A binder for a mixed greasy and charged face on a DUF4230 domain

The target is a DUF4230 domain-containing protein from [Clostridium] aminophilum, and the site poses an awkward chemical problem. A target helix presents two big aromatics, F194 and W200, with charged neighbours of both signs: K190, R193 and K196 on one hand, E201 on the other. Beside it runs a strand with K215 and E217. A binder has to cover the greasy surface without burying a charge that has no partner. Every structure and every outcome below comes from computation, and nothing here has been measured in a lab.

Target sequence: MNVMLTNASNMLHDTISSIPQAIKEQFSFEDPADSHDKVLENHGILGYTAADFEEAILGEQKQLRKIEVYESKVSDAVTLTETGLANLAIFTKSQVITYNGIATYTVDLSKLTKDSVILDETHKTVKLLIPHAELGVINIPSSGMEFSDTEHGWLAFGEIKLSADDLADVQTEASGRMEKKLEELNEKEKADRFAKLSVWEIYQPVVSAVSAEYKLEVEFE

The starting binder is an 89-residue minibinder that meets this face with its second and third helices.

Starting binder sequence: NKAIEEAEEAKERLFKKMIETLANLQKAILEKKIDSAFDLLMDAFSIQNSMILAGLDKTERGKKIFKILLDEKKKLRQAIDAMNKMEEQ

Backbone model:
Amino acid sequence: MNVMLTNASNMLHDTISSIPQAIKEQFSFEDPADSHDKVLENHGILGYTAADFEEAILGEQKQLRKIEVYESKVSDAVTLTETGLANLAIFTKSQVITYNGIATYTVDLSKLTKDSVILDETHKTVKLLIPHAELGVINIPSSGMEFSDTEHGWLAFGEIKLSADDLADVQTEASGRMEKKLEELNEKEKADRFAKLSVWEIYQPVVSAVSAEYKLEVEFE
Amino acid sequence: NKAIEEAEEAKERLFKKMIETLANLQKAILEKKIDSAFDLLMDAFSIQNSMILAGLDKTERGKKIFKILLDEKKKLRQAIDAMNKMEEQ
Repeated sequence: MNVMLTNASNMLHDTISSIPQAIKEQFSFEDPADSHDKVLENHGILGYTAADFEEAILGEQKQLRKIEVYESKVSDAVTLTETGLANLAIFTKSQVITYNGIATYTVDLSKLTKDSVILDETHKTVKLLIPHAELGVINIPSSGMEFSDTEHGWLAFGEIKLSADDLADVQTEASGRMEKKLEELNEKEKADRFAKLSVWEIYQPVVSAVSAEYKLEVEFE
Repeated sequence: NKAIEEAEEAKERLFKKMIETLANLQKAILEKKIDSAFDLLMDAFSIQNSMILAGLDKTERGKKIFKILLDEKKKLRQAIDAMNKMEEQ
């Protein structure tokens, strides 16, 4: 699949250059300030429908299925305990592993449909309804793991040995608690404050390339 | 000739409209009216597209105005970030 090497600027230039020259001259792209007259003049020839904006916007979504709009730092600590003889505290070993993660929040643009694109021809507005930001992944890099020294009861000896599977299990539990912490701190709402601006930056040039007179508005479903 | 004169007047109207919109955007950001600032930013970029179609992106005046607009978009992101950080207190 050809994922367009797109940013908003590249997509705008590609769309405009694809318009036949005779049609460009008909629209008088050099004087958009007279758009009221040009819209009335052009409506019957090229027409601007919801489908024109839908095709431009929804074609772009195939490339960008999810976009990252916000990052939040989150950490969690796990205490590992290994108990020796008779499960007595004097034989207990413990170690604290601190996980430092980065939570990403994304808007899933693959959820956009024809119903997400609403044309208001009277106000020259295309409204794009987007889903709220959702927690994507919590990334815990190798440098984000901190190990305490192993604490020993008076008769416990040696270090706690961790297999790769043990570390994965502990990290999975830490990630679960991190997710709960992020939910309790309402980080999703903070992500939503960036979501509309971020999506708007992607699609504003696309809408403008269809018609310079139209403004893109981004709202939540 | 008259057609050329009208085209230059239309270009000047675009510059004037953009400058007014940028001033309102700057005010909205300073007043921390984030929703109003976002609406004005959307208006400014629509005007920018019209200016690009009119070839004003190639002029020095247009380039300066576009730089100010992009700076205001950055300031809006900074204002949102500042709002989020204050709520952590």

In helix 2 of the start, F38, L41, M42 and F45 pack on the target's W200, and D43 forms a salt bridge with K215. In helix 3, K73 and R77 pair with E201, I80 packs on R193 and F194, and E87 pairs with R193. Each round below is compared with the reference, meaning the best design so far.

The first round makes S50K/E72A, one mutation in each of those helices. The pair is predicted to bind better than the start, so it becomes the reference. Neither position has a steady target contact before or after, though the binder's placement shifts. The contacts don't explain the gain, and the two mutations can't be separated.

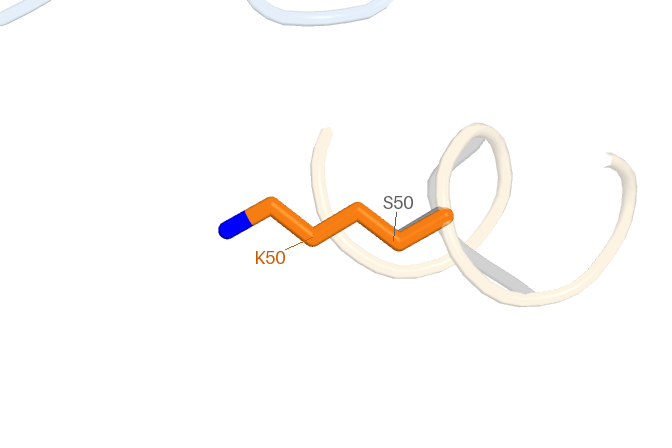
Close-up of S50K, with the old binder laid onto the new pose, the old side chain gray and the new one orange; target residues would be blue, but none is close enough to be drawn. Each close-up shows one of several predicted models, with close polar atoms joined by dashes; the text counts only contacts that most of the models share.

Next comes M42Y/D43P, in the middle of helix 2. It scores far below the reference in the predictions, so the reference stays. M42 had packed on the target's W200, K215 and E217, while D43 held its salt bridge with K215. The model gives no trustworthy placement for the variant. Proline can't carry a negative charge and usually disrupts a helix, which may be much of the problem, but the tyrosine came along with it and its share is unknown.

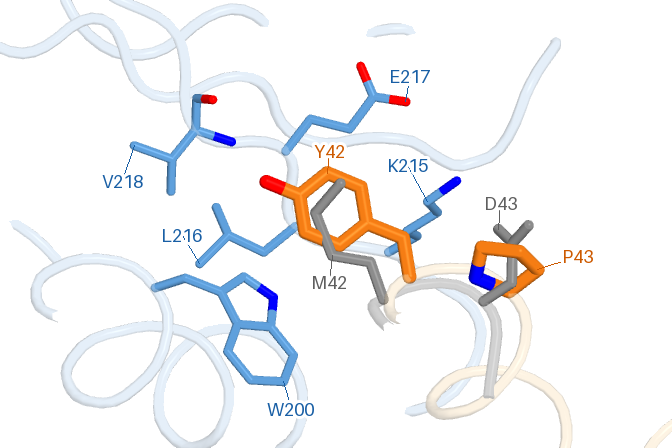
Close-up of M42Y/D43P, with the variant laid onto the earlier design's pose and the target's W200, K215, L216, E217 and V218 drawn.

K74D then reverses a charge on helix 3. The predicted binding is about the same, and the mutation is not carried forward. Neither the lysine nor the aspartate has a steady partner on the target, so a small effect is plausible even though the placement moves.

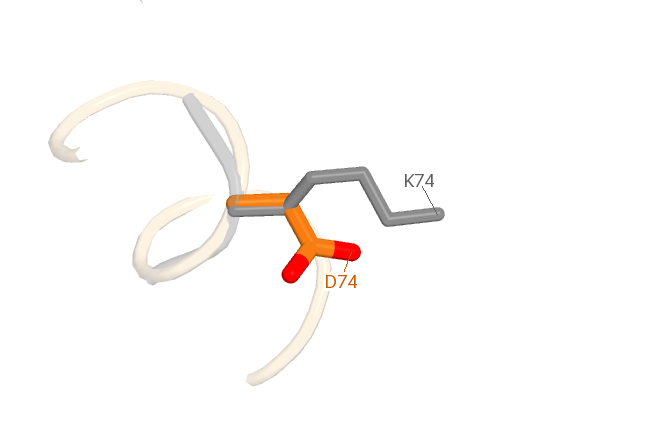
Close-up of K74D, with the old binder laid onto the new pose and no target residue close enough to be drawn.

The following round tries R77K/E88G, both on helix 3. This pair is predicted to bind worse, and the reference is kept. R77 packs on the target's L197, hydrogen-bonds to S198 and forms a salt bridge with E201; K77 keeps the packing and the salt bridge but loses the S198 bond. Position 88 only grazes the target either way. Elsewhere, the backbone of N84 gains a hydrogen bond to K190 while M42 stops packing on K215. The lost S198 bond is a reasonable suspect, but E88G may contribute too.

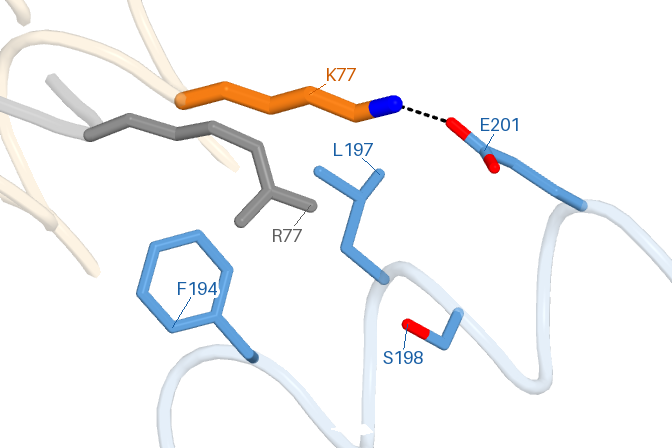
Close-up of R77K, with the target's F194, L197, S198 and E201 drawn.

F45Y/S46A/D81V changes two neighbours on helix 2 and one residue on helix 3. The modelled interface improves by a large margin, and all three mutations enter the reference. Y45 still packs on the target's W200, as F45 did. A46 now packs on K215, where S46 had no steady contact, and V81 packs on F194, which D81 merely brushed. M42 gives up its packing on K215. Swapping a charged side chain for a greasy one beside F194 makes chemical sense, but the three were never tested apart, so none can claim the gain.

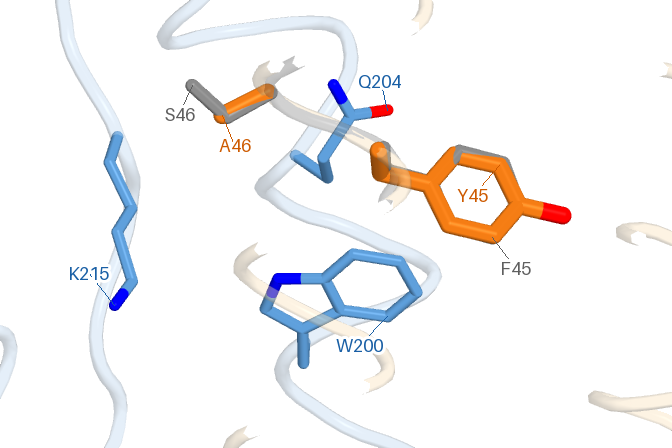
Close-up of F45Y and S46A, with the old binder laid onto the new pose and the target's W200, Q204 and K215 drawn.

K73E flips a charge on helix 3. It is predicted to bind worse than the reference and is dropped. K73 packs on the target's E201 and forms a salt bridge with it; E73 still packs there, but now two negative charges sit close together. L41 also loses its packing on W200. Repulsion at E201 is the likeliest reason for the decline.

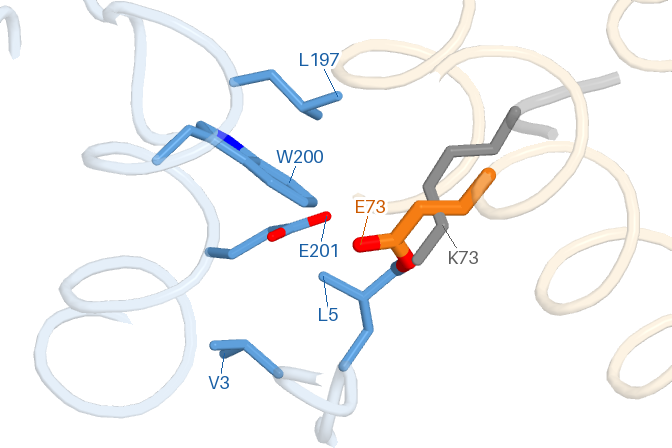
Close-up of K73E, with the target's V3, L5, L197, W200 and E201 drawn.

K11I/D35A/N84E spreads its mutations over all three helices. The prediction is far worse, and the reference stands. K11 had no steady contact, D35 was only grazing the target's K196, and N84 packed on K190 and hydrogen-bonded to R193. With no dependable pose for the variant, the new contacts can't be read. A glutamate near K190 and R193 doesn't look bad on charge alone, so the cause stays open.

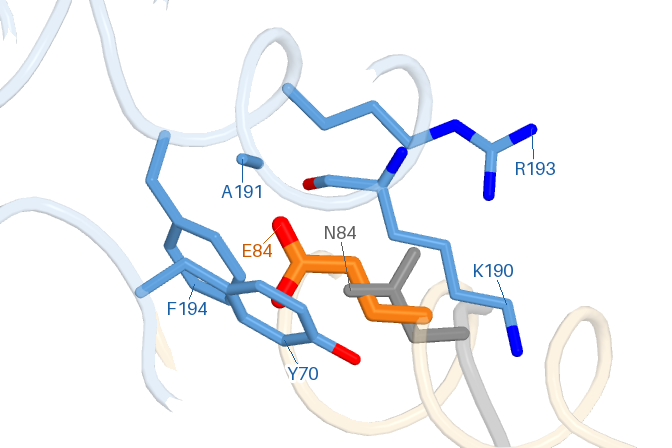
Close-up of N84E, with the variant laid onto the earlier design's pose and the target's Y70, K190, A191, R193 and F194 drawn.

L14M swaps one greasy side chain for another on helix 1. Predicted binding is essentially unchanged, and L14 stays. Neither side chain makes a steady target contact, which fits the flat result, although the placement shifts somewhat.

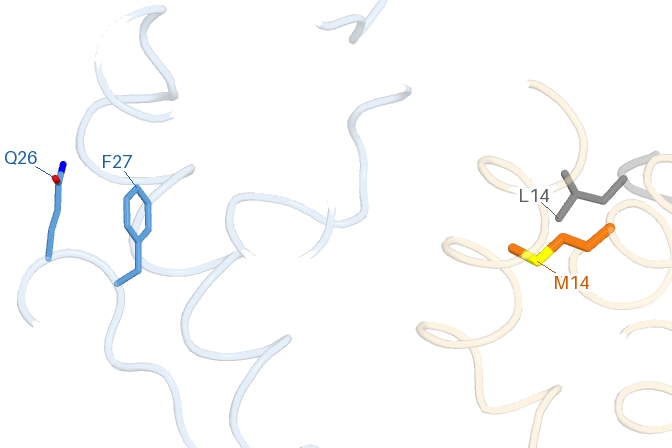
Close-up of L14M, with the target's Q26 and F27 drawn.

M42R returns to the middle of helix 2, this time alone. It scores below the reference in predicted binding and is set aside. R42 packs on the target's W200 and E217, just as M42 does, and no salt bridge with E217 appears. The one recorded loss is at a distance, where L53 no longer packs on A212. That may matter, but the contacts at position 42 itself don't account for the drop.

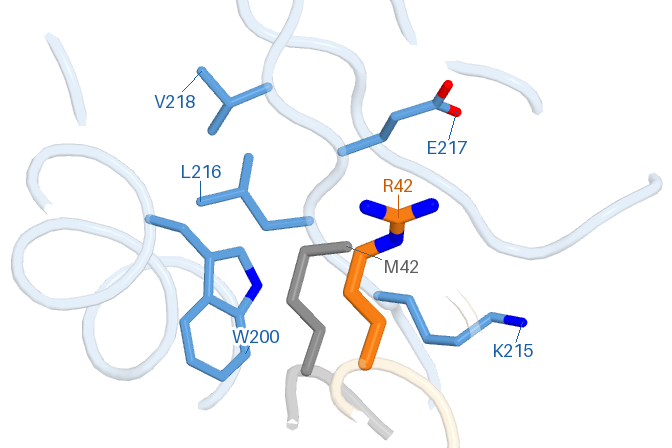
Close-up of M42R, with the target's W200, K215, L216, E217 and V218 drawn.

L41E/A46K puts two charges on helix 2. The modelled interface deteriorates severely, and neither mutation is kept. L41 packed on the target's W200 and A46 on K215. The variant has no reliable pose, but a glutamate facing an aromatic and a lysine facing another lysine are both poor matches on paper. Which one does more harm is unresolved.

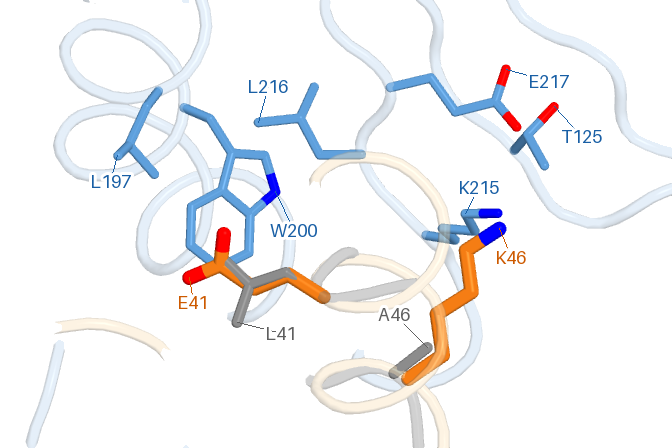
Close-up of L41E and A46K, with the variant laid onto the earlier design's pose and the target's T125, L197, W200, K215, L216 and E217 drawn.

I80W enlarges a greasy side chain on helix 3. It is predicted to bind far worse, so I80 remains. The isoleucine packs on the target's R193 and F194; with tryptophan, the model can't place the binder with any certainty. Tryptophan is greasy too, so its greater bulk is the natural suspect.

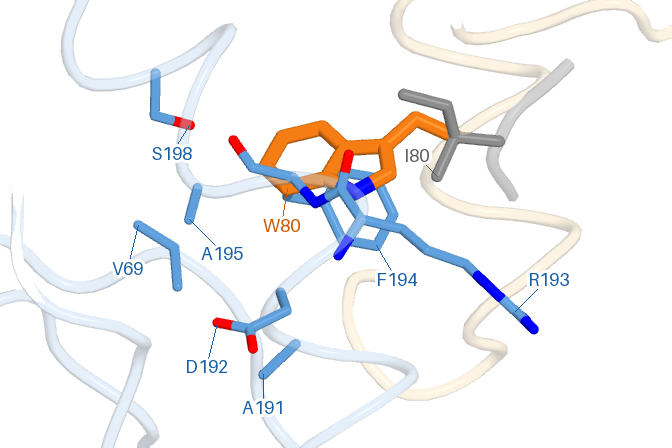
Close-up of I80W, with the variant laid onto the earlier design's pose and the target's V69, A191, D192, R193, F194, A195 and S198 drawn.

M42R/E87K combines the earlier arginine with a charge reversal on helix 3. Predicted binding falls far below the reference, which is unchanged. E87 had a salt bridge with the target's R193, and a lysine there would set positive against positive. The pose is too uncertain to show the new contacts. Still, M42R alone was a milder loss against this same reference, so adding E87K appears to do further damage.

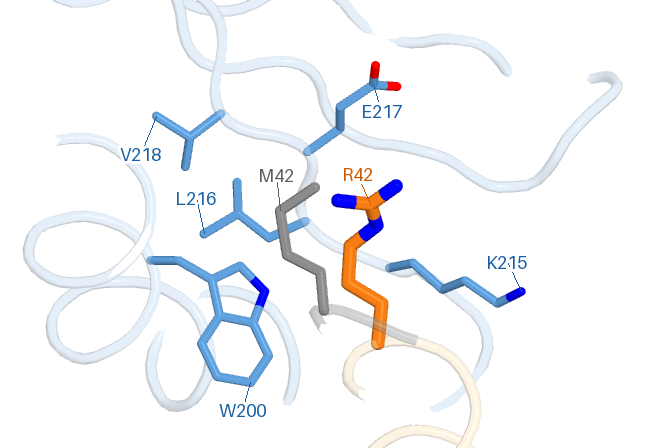
Close-up of M42R from the M42R/E87K pair, with the target's W200, K215, L216, E217 and V218 drawn.

M42Q tests a neutral, polar side chain at the same place. It scores above the reference in predicted binding and is carried forward. Q42 keeps the packing on the target's W200 and E217, and its side chain adds a hydrogen bond to the backbone of V218. That extra bond, made without bringing in a charge, is a plausible source of the gain.

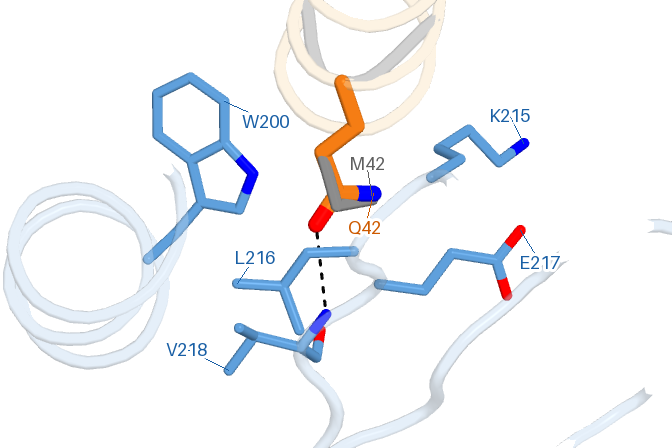
Close-up of M42Q, with the old binder laid onto the new pose and the target's W200, K215, L216, E217 and V218 drawn.

I80G strips the side chain from position 80. The predicted outcome is far worse, and the reference keeps its isoleucine. I80 packs on the target's R193 and F194, whereas G80 has only a marginal touch on F194. Losing the greasy side chain probably explains much of this, and glycine also tends to loosen a helix.

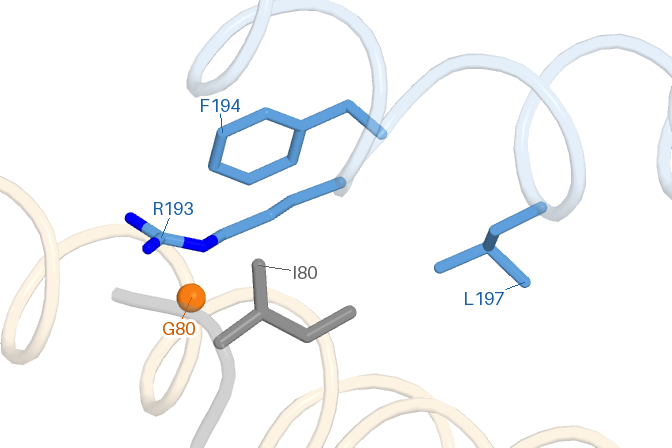
Close-up of I80G, with the target's R193, F194 and L197 drawn.

I80S/E87G alters two helix 3 contacts together. This variant is also predicted to bind far worse, and it is rejected. I80 packed on the target's R193 and F194, and E87 paired with R193. No firm pose emerges. Serine is small and polar, and glycine can't form a salt bridge, so both changes could hurt; the pair doesn't reveal their shares.

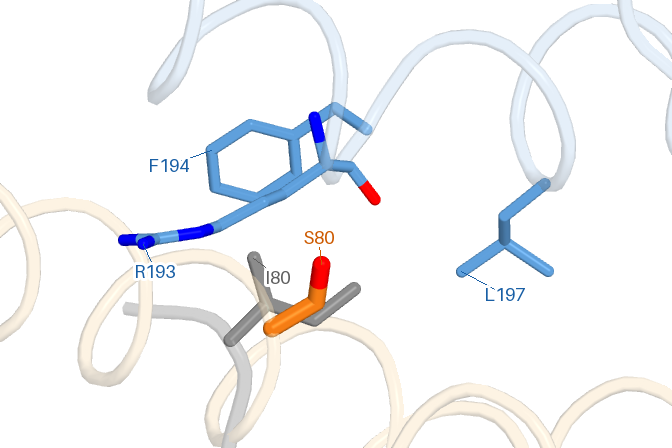
Close-up of I80S, with the variant laid onto the earlier design's pose and the target's R193, F194 and L197 drawn.

N49D adds a negative charge on helix 2. It comes out level with the reference in predicted binding and is not adopted. N49 hydrogen-bonds to the target's S208 and packs on A212. D49 keeps both contacts and adds a salt bridge with the target's K38 and a hydrogen bond to Q204. Those additions bring no predicted benefit, and the contacts don't say why.

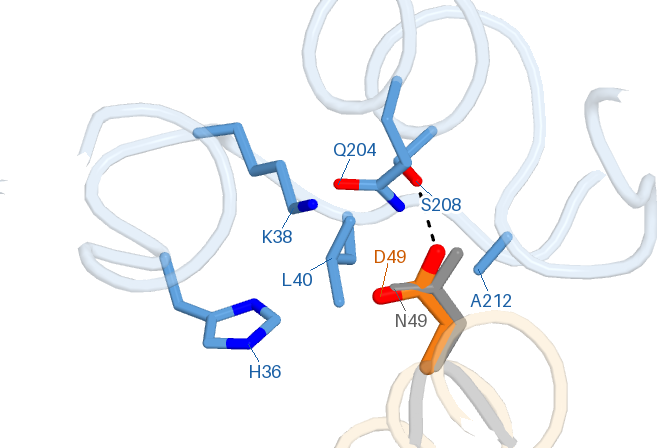
Close-up of N49D, with the old binder laid onto the new pose and the target's H36, K38, L40, Q204, S208 and A212 drawn.

The best design is therefore the M42Q version, which also carries S50K, E72A, F45Y, S46A and D81V. It is predicted to bind far better than the start.

Final binder sequence: NKAIEEAEEAKERLFKKMIETLANLQKAILEKKIDSAFDLLQDAYAIQNKMILAGLDKTERGKKIFKILLDAKKKLRQAIVAMNKMEEQ

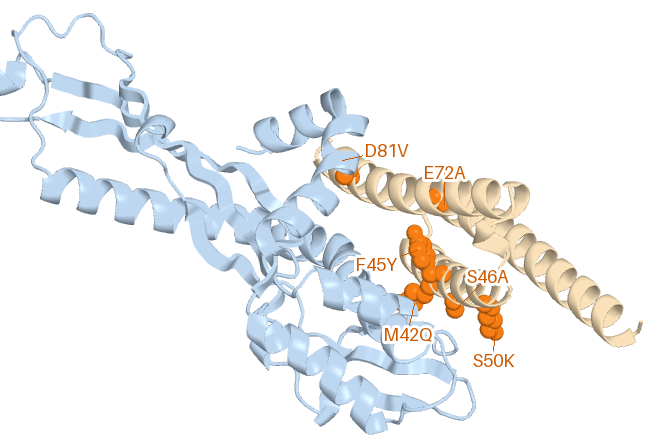
The whole final complex, with the target pale blue, the binder pale orange and the side chains that differ from the start shown as orange spheres.

So what does this target want from a binder? The predictions favor greasy or aromatic side chains over the target's W200 and F194. F38, L41 and Y45 cover W200, and I80 and V81 cover F194. Position 80 is the most demanding one tested: isoleucine works, while tryptophan and glycine each fail alone, so a mid-sized greasy residue looks right. Serine failed there too, but only alongside E87G.

Charges should answer the target's own. Keep a positive residue at 73, facing E201; a negative one there is predicted to hurt. R77 meets E201 as well and also reaches S198, so arginine is the safer choice, though lysine was tried only together with E88G. Keep E87 opposite R193, and avoid a positive charge there. D43 pairs with K215 and is worth preserving, although its only replacement was a proline that came with M42Y.

At position 42, the predictions favor glutamine, which packs on W200 and E217 and bonds to the backbone of V218. Arginine packs on the same two residues and still does worse. Next to K215, the small A46 belongs to a strongly improved trio, while a lysine there appeared in a failed pair; a small neutral residue is the cautious pick.

Finally, contacts aren't the whole story. S50K/E72A helped without touching the target steadily, and N49D gained contacts without a predicted benefit.